# A helical minibinder on an MT1864/Rv1816-like regulator

The binder covered a largely helical surface of a Paenibacillus protein, an HTH-type transcriptional regulator with an MT1864/Rv1816-like C-terminal domain. Aliphatic and aromatic side chains made up much of this surface, with charged and polar groups among them. The 64-residue binder laid two helices against it.

Target sequence, possibly a single domain: MSVEQLGQALTVAAAGRVGSEAIQDIATAYIDFVRQHPGLYEASFHAPNRDEPQLAAASTVALQLLLDSLQPYRLSEAAALHAVRGLRSLCHGFASIGAQGGFAMNFEPSESLHFTISSFLDGLKQRSKDS

Starting binder: SAKEIVEYIMKVAMEFAEKYARKEVEESGSEISEEEIERKPKRILLSLYFFLFQPVYESNFLNN

All structures and binding effects described here were inferred by computation, and none was measured. Each trial added mutations to the parent sequence, the best design up to that point.

## Trial 1: F50Y + Y57F

F50Y + Y57F was expected to reduce affinity. In the second helix, Tyr50 kept the contacts of Phe50 with target Ala62, Leu63, Leu66, Val84 and Arg88. Phe57 still touched target Ser59 but lost Leu63, and binder Arg43 lost target Leu65. Looser packing may explain why the parent prevailed.

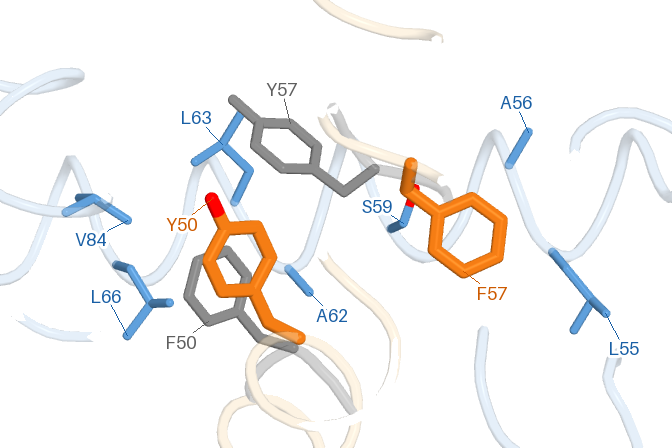
F50Y + Y57F near target Ser59, Leu63 and Val84, with old side chains gray, new ones orange and target residues blue. Throughout, dashed lines are the polar contacts of just the one model drawn; the description keeps to bonds found in a majority of the models.

## Trial 2: Y20W + Y57F

With Y20W + Y57F, expected affinity was about unchanged. The larger ring at position 20, in the first helix, kept target Ala29 and exchanged Asp32 for Asp25 and Thr28. Phe57 held only target Leu63. Gains and losses may have balanced, and the parent stayed.

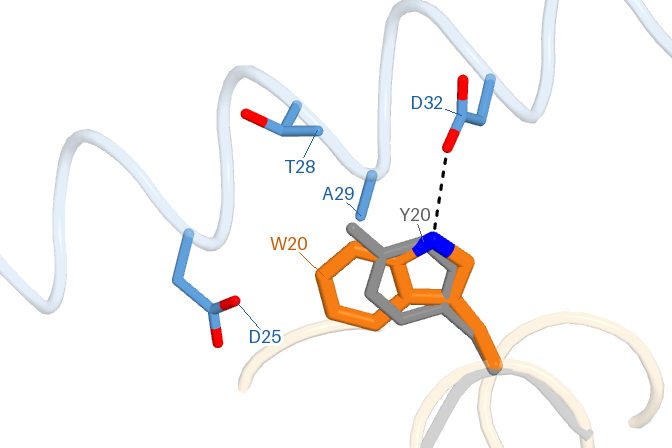
Y20W beside target Asp25, Thr28, Ala29 and Asp32.

## Trial 3: E24L + E36S

The pair E24L + E36S was expected to reduce affinity sharply and was rejected. Glu24 had lain near the like-charged target Asp25, while Glu36 grazed target Arg17. The variant could not be placed reliably, a result these contacts did not explain.

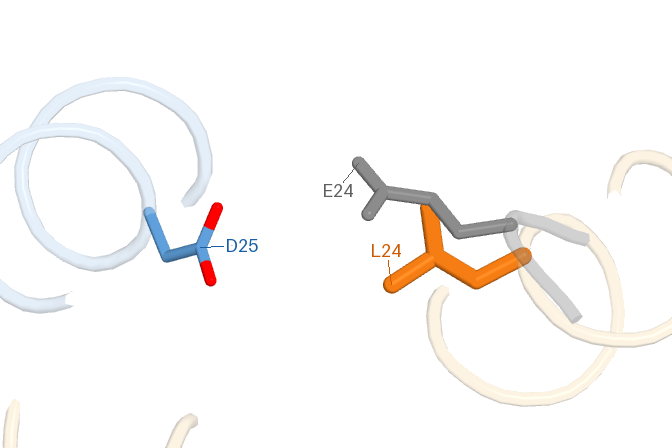
E24L near target Asp25.

## Trial 4: A2E + S33T

For A2E + S33T, a large reduction in affinity was expected. Ala2 had rested on target Pro48, and Ser33, in a loop, had no lasting target contact. A charge may fit poorly beside that proline, but no dependable complex emerged to show it. Neither mutation was kept.

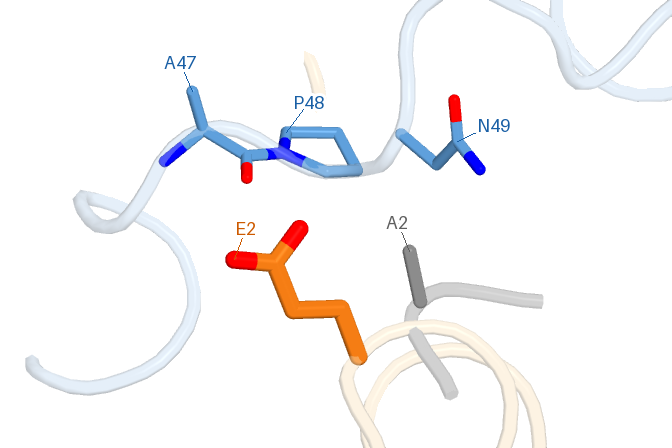
A2E beside target Ala47, Pro48 and Asn49.

## Trial 5: K40Y + L52V

K40Y + L52V was expected to reduce affinity greatly and was discarded. Lys40 had formed a salt bridge with target Asp25, and Leu52 had nestled among target Tyr30, Phe33, Tyr41 and Ser44. Tyrosine lacks the charge and valine the reach, so either could have left the binding mode uncertain, as it proved to be.

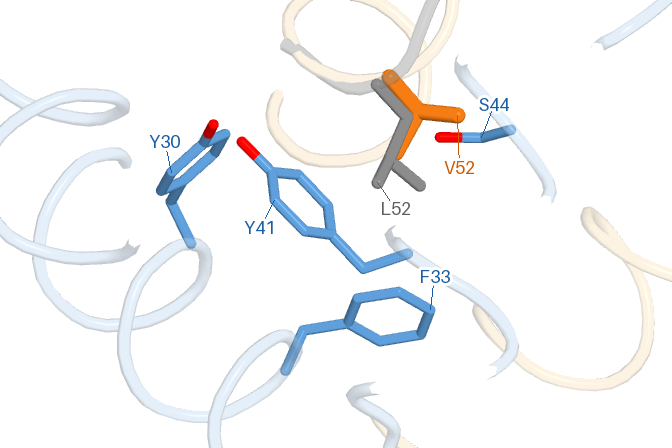
L52V among target Tyr30, Phe33, Tyr41 and Ser44.

## Trial 6: Y49L + Y57F

Combining Y49L + Y57F was expected to reduce affinity. Tyr49 had packed against target Leu6, Ala58 and Ser59 and hydrogen-bonded to Ser59 and the Leu55 backbone. Leucine, with no hydroxyl, retained only Ala58. New contacts from Phe57 to target Val84 and Arg88 apparently did not compensate, and the parent stood.

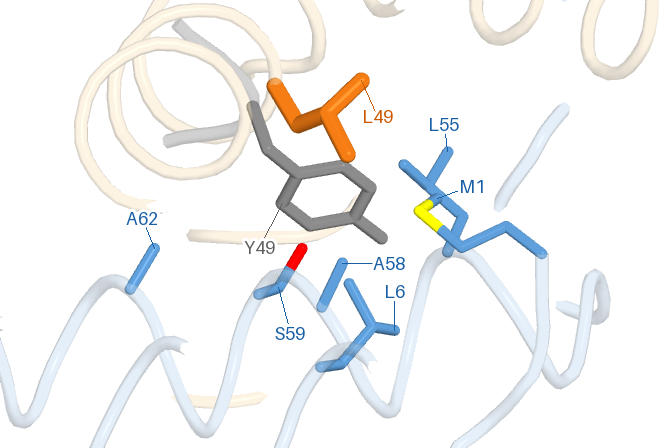
Y49L near target Leu6, Leu55, Ala58 and Ser59.

## Trial 7: E38K + F53L

A steep reduction in affinity was expected from E38K + F53L. Glu38 had touched target Val12, and the Phe53 ring had covered target Ser44 and Ala47. With no reliable model of the complex, the charge reversal and the missing ring both remained possible causes. The pair was dropped.

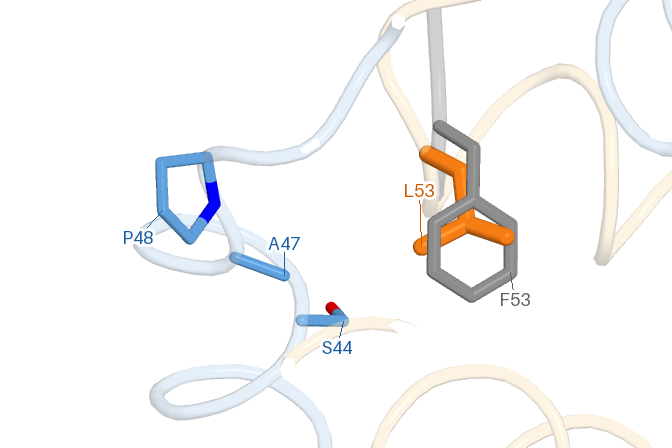
F53L beside target Ser44, Ala47 and Pro48.

## Trial 8: A2D + K42L

A2D + K42L was expected to reduce affinity substantially, so the parent remained. Asp2 still met target Pro48, now setting a charge against a nonpolar ring. Lys42 had lain across target Ala9 and Val12, whereas the shorter leucine touched Ala13 instead. Binder Phe16 and Arg43 also lost packing, suggesting a wider disturbance.

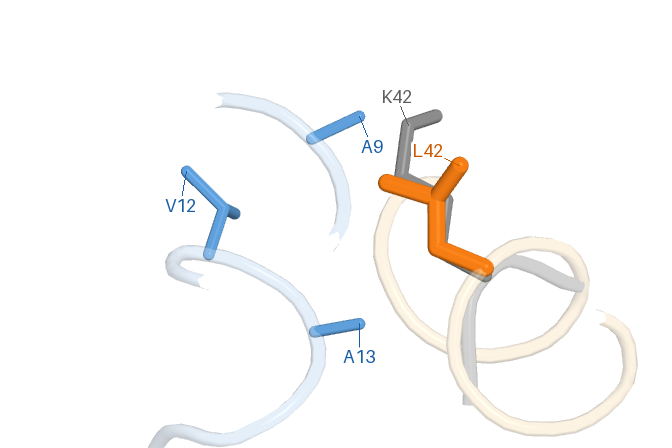
K42L near target Ala9, Val12 and Ala13.

## Trial 9: S47D + L52R

S47D + L52R was expected to reduce affinity severely and was set aside. Ser47 had packed against target Ile26, and Leu52 against a cluster of target aromatics. Burying charges in such surroundings is costly, which may be why no convincing bound arrangement was found.

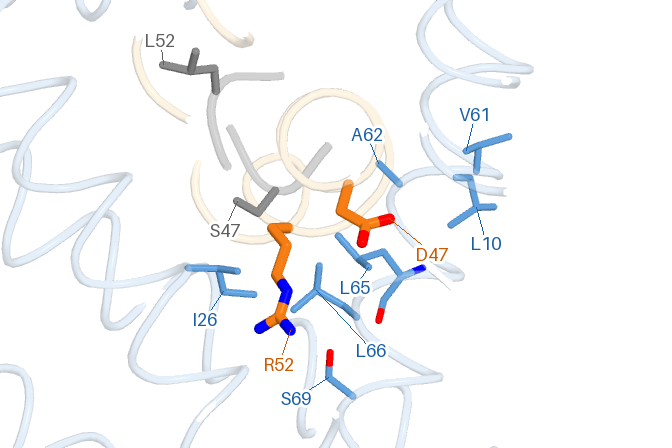
The S47D + L52R variant laid onto the earlier design's pose, with target Ile26, Leu65 and Leu66.

## Trial 10: L52F + E58K

With L52F + E58K, affinity was expected to be greatly reduced. Phe52 kept the leucine's packing partners and added target Val34, but the backbone hydrogen bond to target Ser44 disappeared. Lys58 gave up the salt bridge from Glu58 to target Arg85. Crowding, charge reversal or both could have been responsible, and neither mutation was retained.

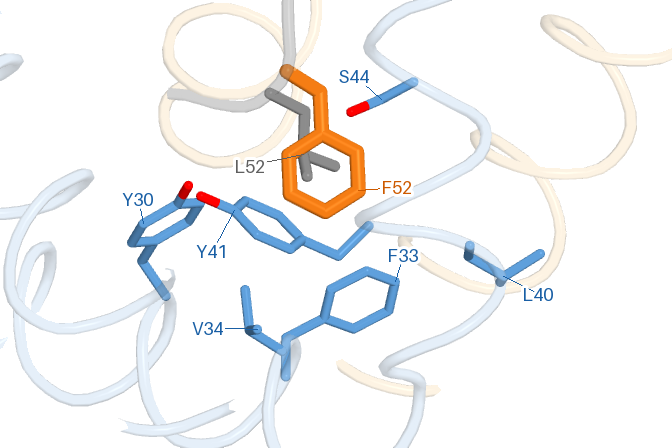
L52F among target Tyr30, Phe33, Val34 and Ser44.

## Trial 11: R39A + F50Y

R39A + F50Y was expected to enhance affinity and became the parent sequence. Arg39 had packed on target Val12 and Ala15 and hydrogen-bonded to the Ala15 backbone. Alanine touched Ala13 instead, while binder Glu35 reached target Ala15 and binder Glu36 bonded to the target Arg17 backbone. Tyr50 matched the contacts of phenylalanine, as in trial 1. The smaller residue may have let the second helix settle closer, although its effect was not isolated.

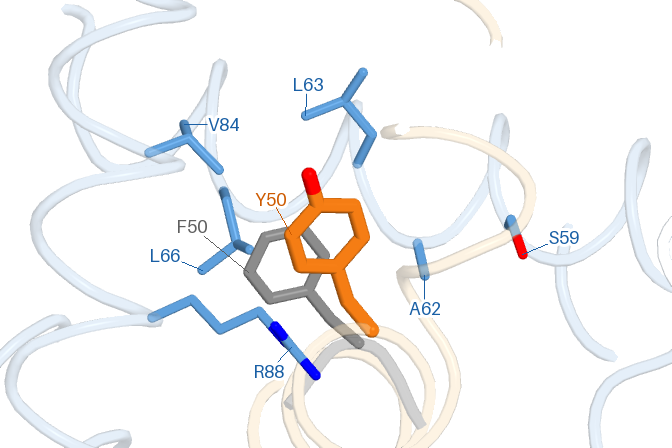
F50Y near target Ala62, Leu63, Leu66, Val84 and Arg88.

## Trial 12: F16N + Q54W

For F16N + Q54W, the expectation was much reduced affinity. Phe16 had spanned target Ala29, Asp32, Phe33 and Gln36, whereas asparagine only touched Phe33 and hydrogen-bonded to Asp32. Trp54 kept the packing on target Arg88 and added a backbone hydrogen bond. These bonds seemingly could not replace broad aromatic packing, and the parent was kept.

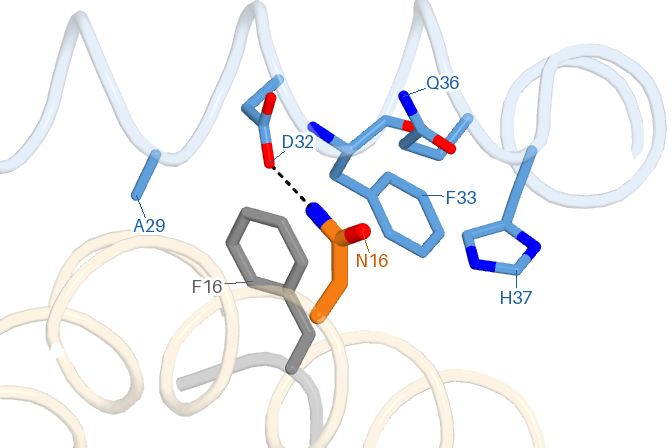
F16N beside target Ala29, Asp32, Phe33 and Gln36.

## Trial 13: Y20W + V56Y

Together, Y20W + V56Y were expected to enhance affinity, and both entered the parent sequence. Trp20 kept the tyrosine's contacts with target Thr28, Ala29 and Asp32, added Asp25 and hydrogen-bonded to Asp32. Val56 had touched target Arg50 in a loop, and tyrosine also reached Asn49 and bonded to the Arg50 backbone. Both rings offered more surface and a hydrogen-bond donor, though Y20W had brought no net gain alongside Y57F.

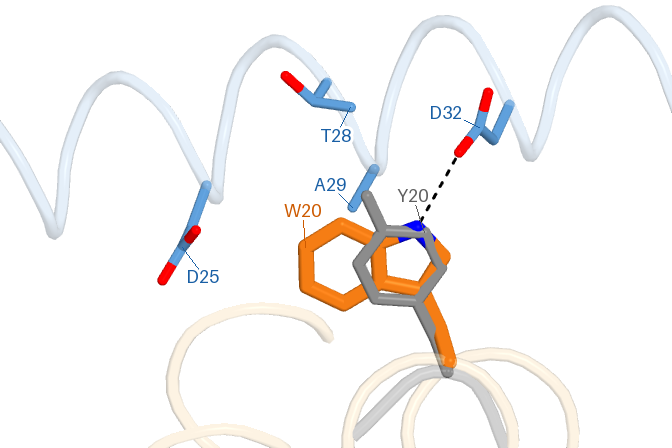
Y20W against target Asp25, Thr28, Ala29 and Asp32.

## Trial 14: K3E + F16Y

K3E + F16Y was expected to reduce affinity steeply and was not adopted. Lys3 had hydrogen-bonded to target Gln54, whereas glutamate sat near the like-charged target Glu52. Tyr16 lost target Gln36 and bonded to Asp32, while binder Trp20 lost its own bond to that aspartate. Repulsion and competition for Asp32 were both plausible causes.

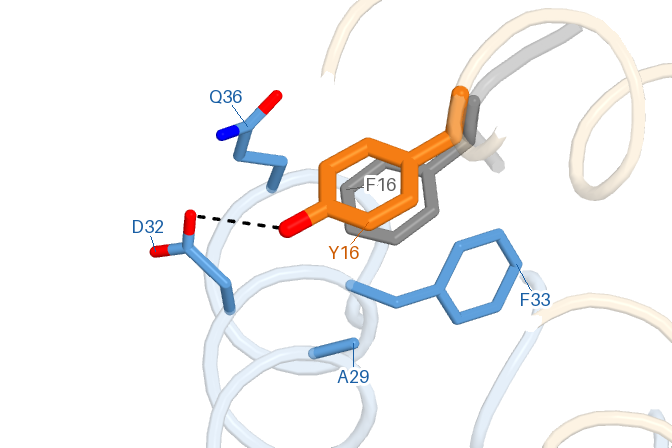
F16Y near target Ala29, Asp32, Phe33 and Gln36.

## Trial 15: L46W + Y57P

Affinity was expected to be far lower with L46W + Y57P. Leu46 had fitted among target Leu6, Ala9, Leu10 and Leu65, and tryptophan exchanged Ala9 for Ala58, Val61 and Ala62. Tyr57 had only brushed target Arg85, and proline made no persistent contact. The bulky ring may have pried the helix away, or proline may have distorted it. The parent stayed.

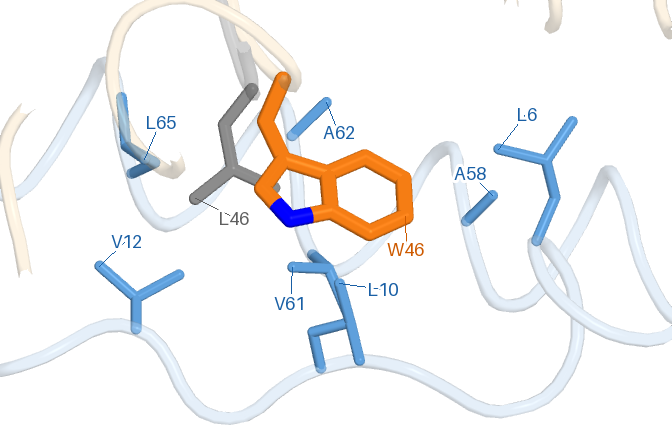
L46W among target Leu6, Leu10, Val61 and Leu65.

## Trial 16: S28R + Q54G

S28R + Q54G was expected to reduce affinity and was left behind. Loop residue Ser28 had no regular target partner, while arginine formed a salt bridge with target Glu21 but approached the positive Arg17. Gly54 lost the glutamine's packing on target Arg88 and may have loosened the helix.

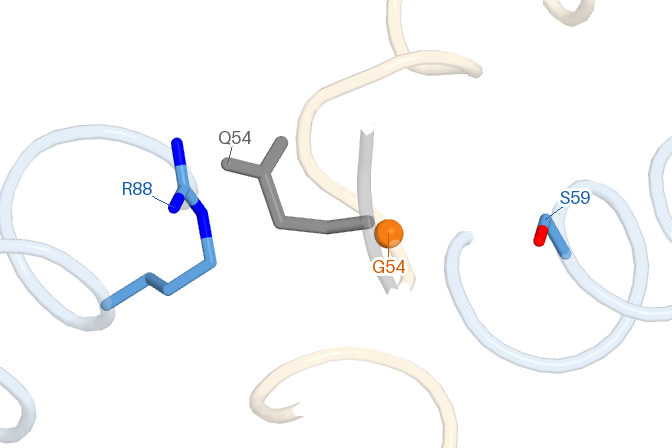
Q54G near target Ser59 and Arg88.

## The final design

The best design carried Y20W + R39A + F50Y + V56Y. Its interface was modelled with confidence, and it was expected to have greatly enhanced affinity over the starting binder.

Final binder: SAKEIVEYIMKVAMEFAEKWARKEVEESGSEISEEEIEAKPKRILLSLYYFLFQPYYESNFLNN

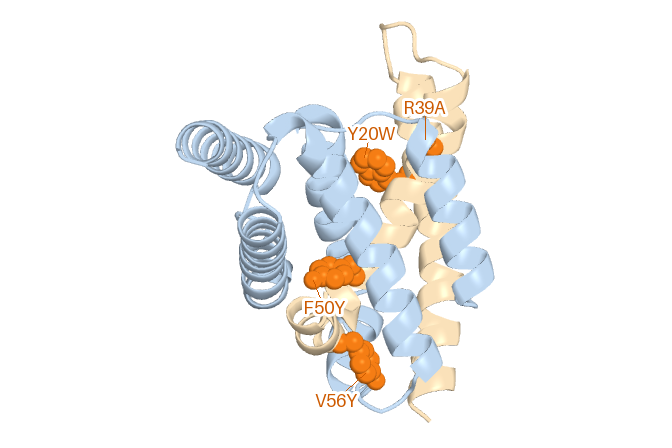
The final complex, with the target pale blue, the binder pale orange and the mutated side chains as orange spheres.

## What the target wanted

The predictions favored a hydrophobic core on the binder's second helix: leucines at 46, 48 and 52, and aromatics at 49, 50, 51 and 53. Tyr49 also supplied a hydrogen bond to the target backbone. On the first helix, Ile9 and Phe16 covered the patch around target Leu40 and Phe33.

Around this core, the predictions favored a small residue at binder position 39 and hydrogen-bonding aromatics at 20 and 56. The preferred designs kept binder Lys40 and Arg43 facing target Asp25, Glu58 facing target Arg85, and Lys3 beside target Gln54.

Disfavored variants put charges into the core or at binder position 2, resized Leu46 or Leu52, replaced Phe16, Tyr49 or Phe53, broke salt bridges, or placed proline or glycine in the second helix. Because mutations always came in pairs, these preferences remained inferences about individual positions.